The target is a DUF3227 domain-containing protein from a Candidatus Bathyarchaeota archaeon.

Target sequence: MGLVRMACGEDKEIIEVFRNVFRRVISSCLGGSVVEAVLFLLRERLRRDPFEVLWDDPKAFYSEMFRVFGDGAKVLVSVLVVGINNKYGLREDPSRLLEVMRSGQGSPDYVRSFMRRVAEVAGGE

Starting minibinder sequence: MSKKEKEKEIKRKIMEDFRKAFRLLDKYLKKKENGDDDDEIEEIAKEIEKALERLEKLIKEFLKKKQ

All structures and binding changes described here come from a computational model that evaluates predicted interfaces, and none is measured.

Scoring of the binder mutant R19->L, F22->I, E56->T against the target places its predicted binding below that of the starting design. The model cannot place either sequence reliably on the target, so no contact explains the drop. The start remains the best design so far.

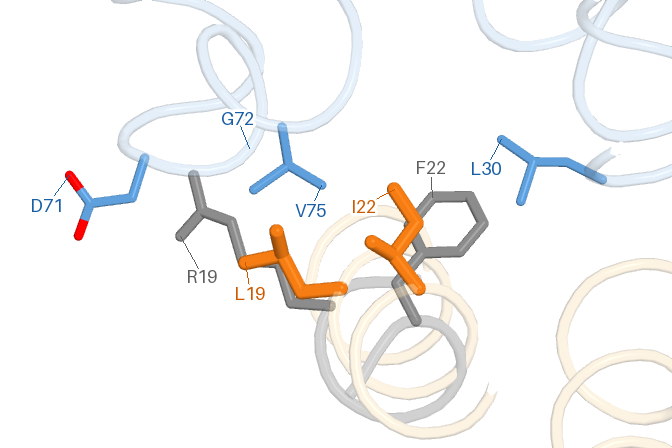
F22->I and R19->L near target L30, D71, G72 and V75, with the old binder laid onto the new pose, old side chains in gray, new ones in orange and target residues in blue. These views use one predicted model apiece and draw its polar contacts as dashes; the text follows the consensus of the predictions, so the two can differ.

What K60->E and F62->L produce is essentially unaltered predicted binding. The docking stays uncertain, so the tie says little about either position, and neither mutation is kept.

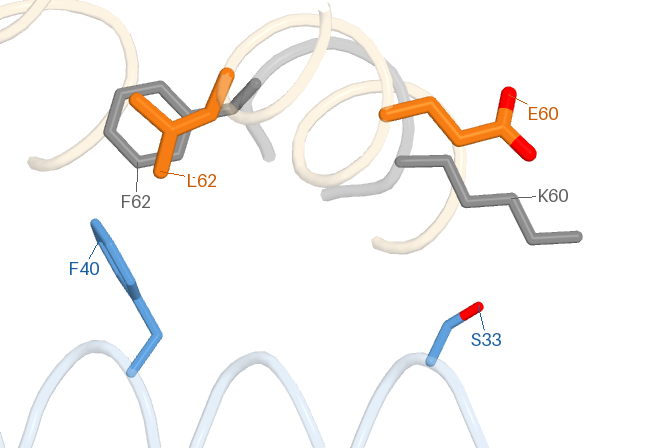
F62->L and K60->E with target S33 and F40.

With D26->I and L63->I, predicted binding comes out weaker than for the start. There is still no dependable binding mode to interpret, and both mutations are dropped.

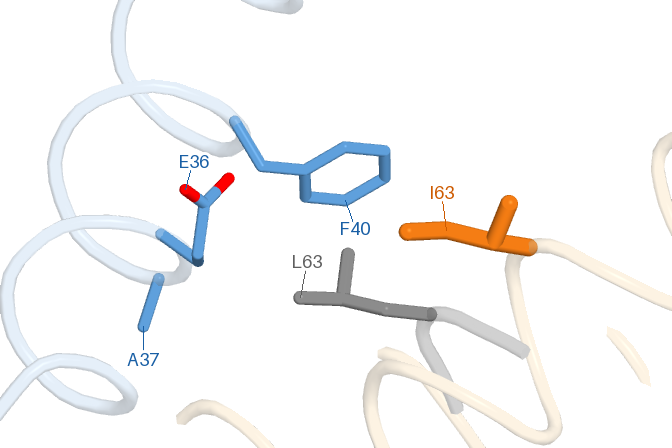
L63->I with target E36, A37 and F40.

M15->I, R23->Y and L24->Y, compared with the start, produce tighter predicted binding. A defined interface emerges, in which I15 on the binder's first helix rests against target L41 and V68. Isoleucine is less flexible than methionine and may fit this hydrophobic patch better. Neither tyrosine makes a lasting contact, although an indirect contribution cannot be excluded. All three mutations carry forward.

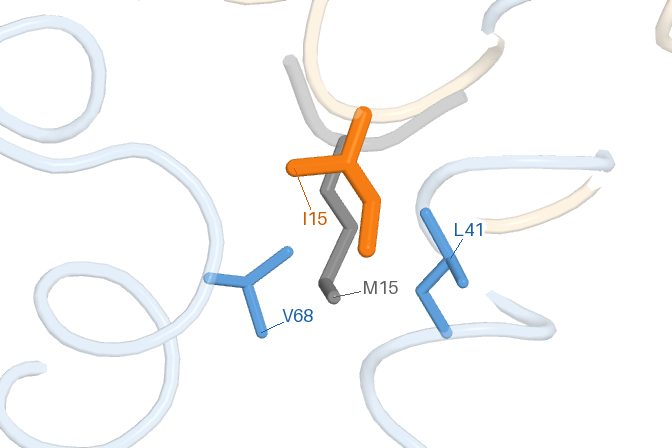
M15->I with target L41 and V68.

Per the model, D26->E, F62->K and L63->F probably impair recognition of the target severely. In the best design so far, binder D26 lies against target V75, F62 against target F40, and L63 at the edge of target E36. The mutant has no reliable placement and is discarded. Replacing an aromatic partner of F40 with a charged lysine is a plausible cause, but it is not tested alone.

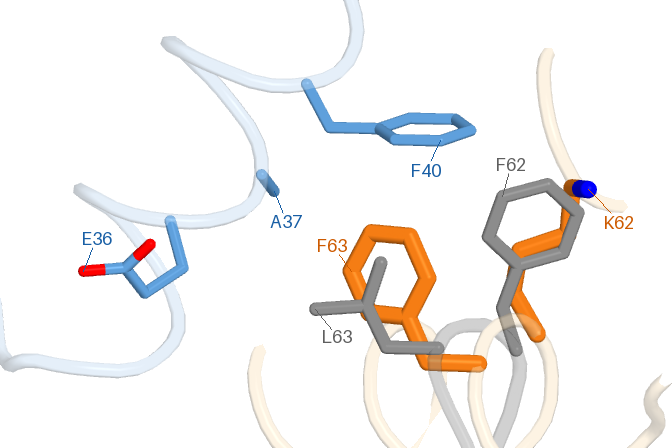
L63->F and F62->K with target E36, A37 and F40.

Scoring of E56->V and L63->I places the mutant's predicted binding far below that of the best design so far. Binder E56 and L63 only graze target S33 and E36, respectively, yet the defined binding mode disappears. Such light contacts do not explain the loss. Both new residues are β-branched and might strain the second helix. Neither is retained.

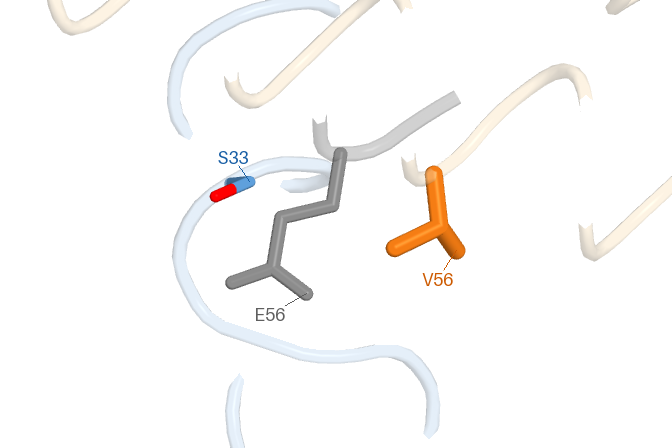
E56->V with target S33.

What I10->A, L29->M and L63->F produce is tighter predicted binding. Where the leucine only brushed target E36, binder F63 lies against target A37 and F40, and its larger ring probably covers more of this nonpolar surface. Binder L52 and L55 also gain contacts with target L30 and V34, respectively. Position 10 stays off the interface, and position 29 gives up a faint contact with target V79. The set is kept, and it shows that F63 can be accommodated with D26 and F62 in place.

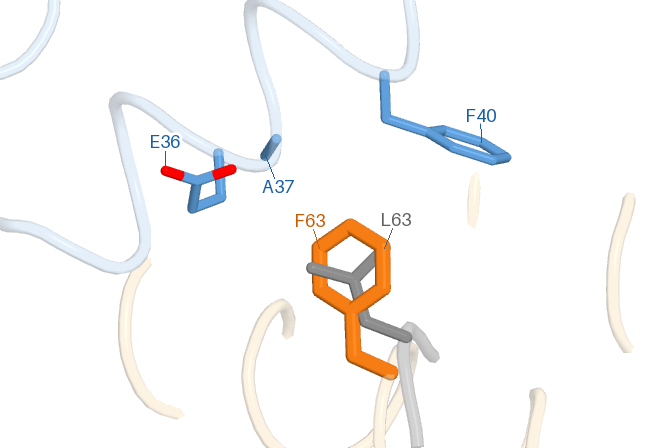
L63->F with target E36, A37 and F40.

With F62->L and F63->L, predicted binding comes out far weaker than for the best design so far. Both binder rings lay against target F40, with F63 also reaching A37, and without them the model cannot settle on a placement. Leucine is hydrophobic too, so ring size or shape probably matters here. The phenylalanines stay.

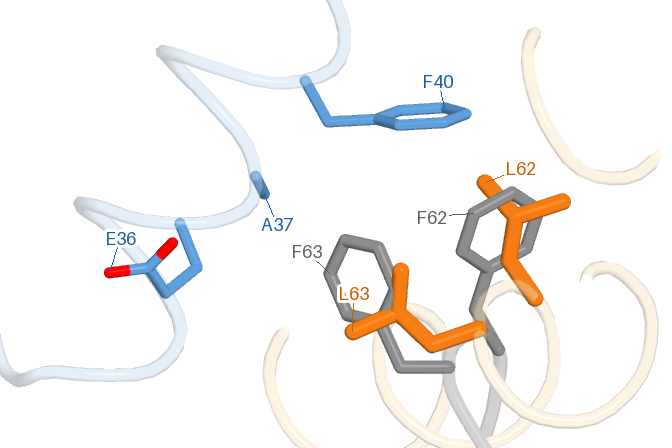
F63->L and F62->L with target E36, A37 and F40.

D26->G and K30->D, compared with the best design so far, produce tighter predicted binding. Binder D26 pressed against target V75, whereas G26 only skims it, and position 30 has no stable contact in either form. Removing a carboxylate from beside a nonpolar valine may reduce the cost of shedding water, consistent with the earlier poor result for the mutant carrying E26. Both mutations carry forward.

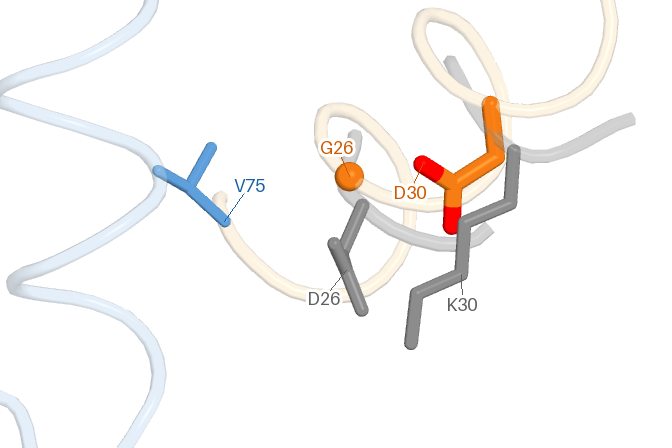
D26->G and K30->D with target V75.

Per the model, R12->Q and A21->L probably enhance recognition of the target. Neither position holds a steady contact before or after. Elsewhere, binder K11 comes to lie against target E44, while binder L55 loses its packing with target V34. This suggests a small shift in how the helices sit, though the contacts give no direct explanation. The mutant becomes the best design so far.

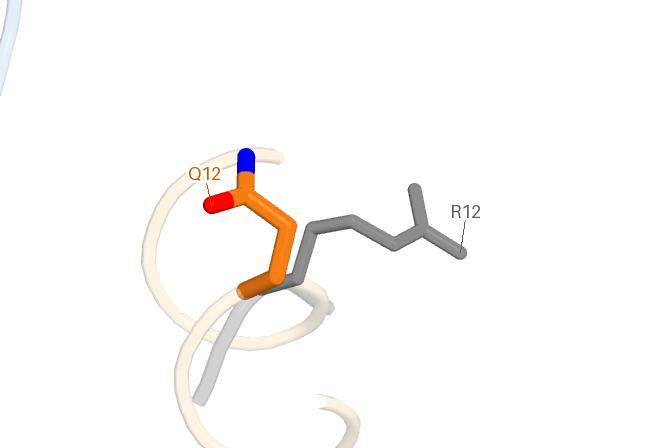
R12->Q, with no target residue close enough to be drawn.

Scoring of K11->R and R19->A puts predicted binding far below that of the best design so far. Binder R11 preserves the lysine's salt bridge to target E44 and its contact with L41, though it packs less against E44. Binder R19 hydrogen-bonded to the backbone of target R67 and V68 and lay against F69, all beyond the reach of alanine. Binder I15 also comes away from target L41 and V68. Loss of the R19 anchor is the likelier cause, and both mutations are rejected.

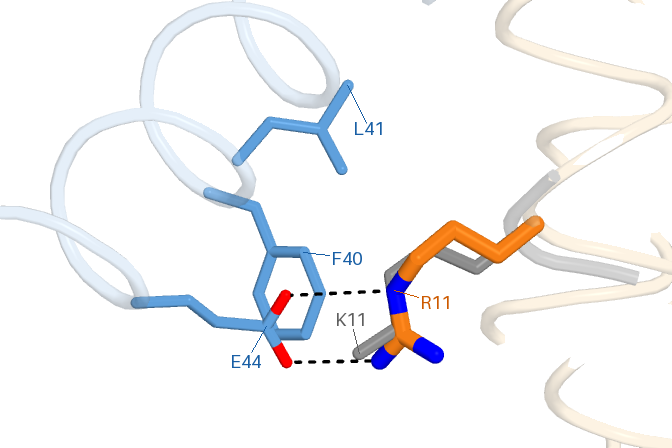
K11->R with target F40, L41 and E44.

What F18->L and E49->K produce is stronger predicted binding. Binder F18 touched target V34, A37, V38, L41 and F69, while L18 keeps only V34 and F69. Position 49 remains off the interface. Binder F63 adds target E36, and binder M29 leaves target V79. The smaller residue at 18 may let the helices seat more comfortably, but the charge reversal at 49 could also contribute. Both are kept.

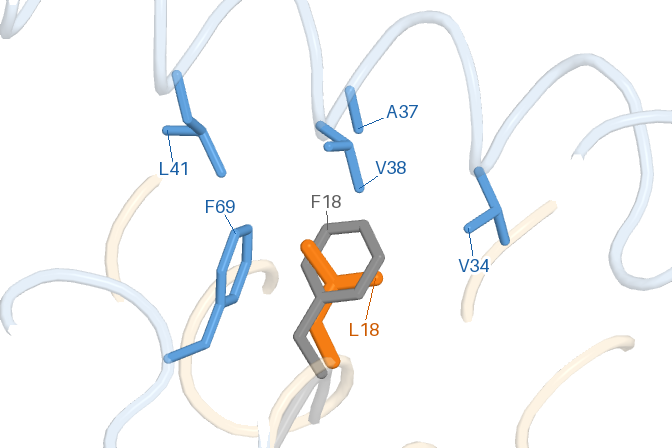
F18->L with target V34, A37, V38, L41 and F69.

With E56->Q and F62->I, predicted binding comes out far weaker than for the best design so far. Binder Q56 grazes target S33 just as the glutamate did, but I62 loses the contact with target F40. Binder F22, M29 and I59 also separate from target V75, S78 and V34, respectively, while binder L25 gains V75 and L55 gains V34. The missing ring at 62 probably unsettles the wider interface. The mutant is discarded.

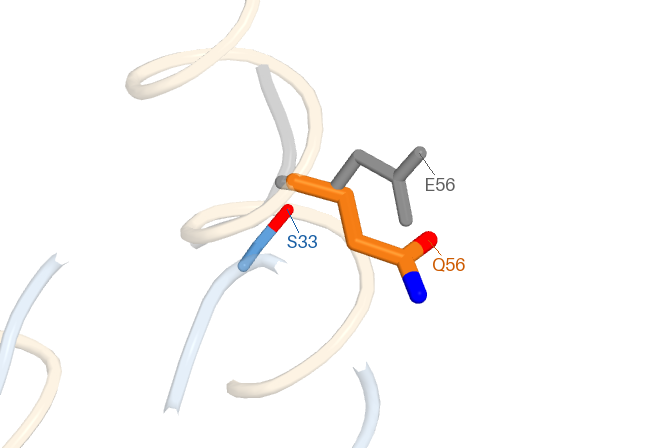
E56->Q with target S33.

L55->T and K66->L, compared with the best design so far, produce about equivalent predicted binding. Binder L66 rests on target F40 as the lysine did, suggesting that an aliphatic chain suffices there. Position 55 loses a marginal contact with target V34, while binder L25 gains target V75 and V79, and M29 regains V79. These changes may offset one another, and neither mutation is adopted.

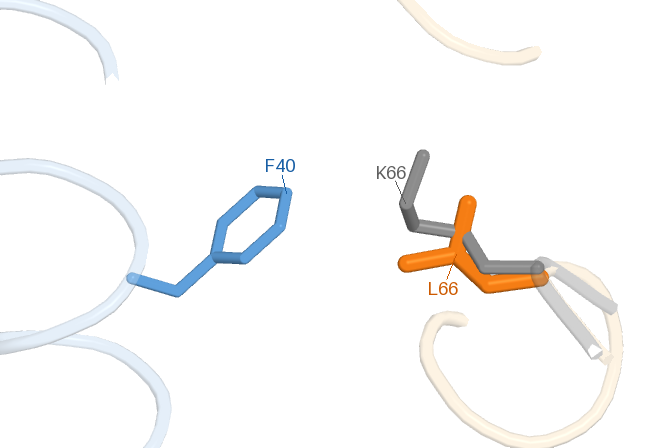
K66->L with target F40.

Per the model, R19->L, L21->K and K60->F probably impair recognition of the target severely. No reliable placement remains. Binder L21 and K60 had only slight contact with target V34 and S33, respectively, whereas R19 supplied the hydrogen bonds to the target backbone at R67 and V68. A leucine side chain cannot form these, which fits the earlier result with alanine, although a charge beside V34 may also be costly. None of the mutations is kept.

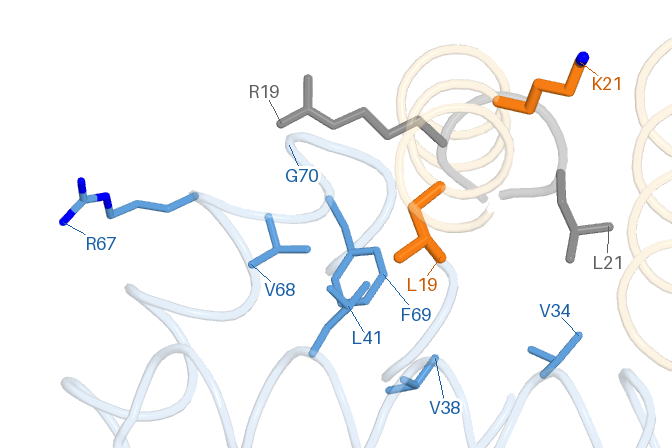
R19->L and L21->K with target V34, V38, L41, R67, V68, F69 and G70.

Scoring of K31->G, I44->A and F62->W places predicted binding below that of the best design so far. Binder W62 still meets target F40, but binder K66 loses that contact and K11 packs less against target E44, while binder L21 gains target L30. The larger ring may crowd the site. Alternatively, the mutations at 31 and 44, both off the interface, may loosen the binder's fold. All three are dropped.

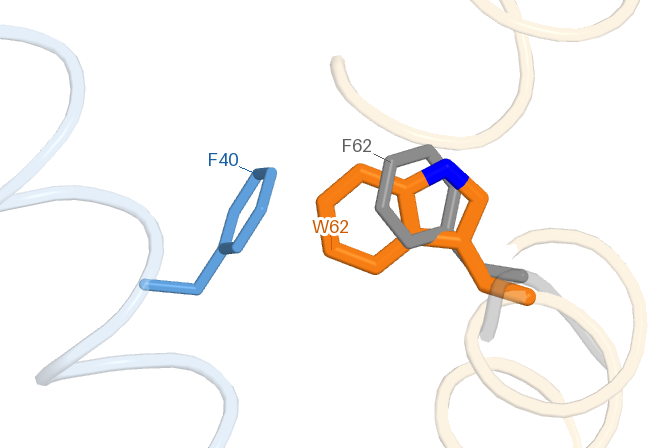
F62->W with target F40.

The best design overall is the mutant that introduced F18->L and E49->K. It also carries I10->A, R12->Q, M15->I, A21->L, R23->Y, L24->Y, D26->G, L29->M, K30->D and L63->F. Its interface is confidently modelled, and its predicted binding is far stronger than that of the start.

Final sequence: MSKKEKEKEAKQKIIEDLRKLFYYLGKYMDKKENGDDDDEIEEIAKEIKKALERLEKLIKEFFKKKQ

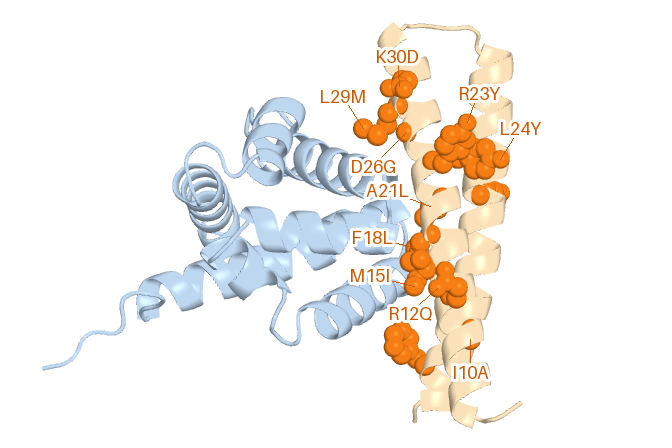
The whole final complex, with the target in pale blue, the binder in pale orange and side chains that differ from the start as orange spheres.

The predictions favor a mostly hydrophobic two-helix face with polar anchors toward one end. On the binder's first helix, I15 covers target L41 and V68, a medium-sized L18 meets V34 and F69, and aromatic F22 lies against F69, G72, V75 and L76. Binder L25 and M29 extend this face to target L30 and S78. The anchors are binder K11, which forms a salt bridge with target E44, and R19, which hydrogen-bonds to the target backbone at R67 and V68.

On the second helix, the predictions favor phenylalanine at both 62 and 63 against target F40, with lysine or leucine alongside at 66. Aliphatic L52 meets target L30, and I59 covers target S33, V34 and A37.

The changes to avoid, as far as these combined mutations can show, are replacing binder R19 with a nonpolar residue, putting a non-aromatic residue at 62 and, less certainly, using tryptophan at 62, replacing E56 or keeping an acidic side chain at 26 beside target V75.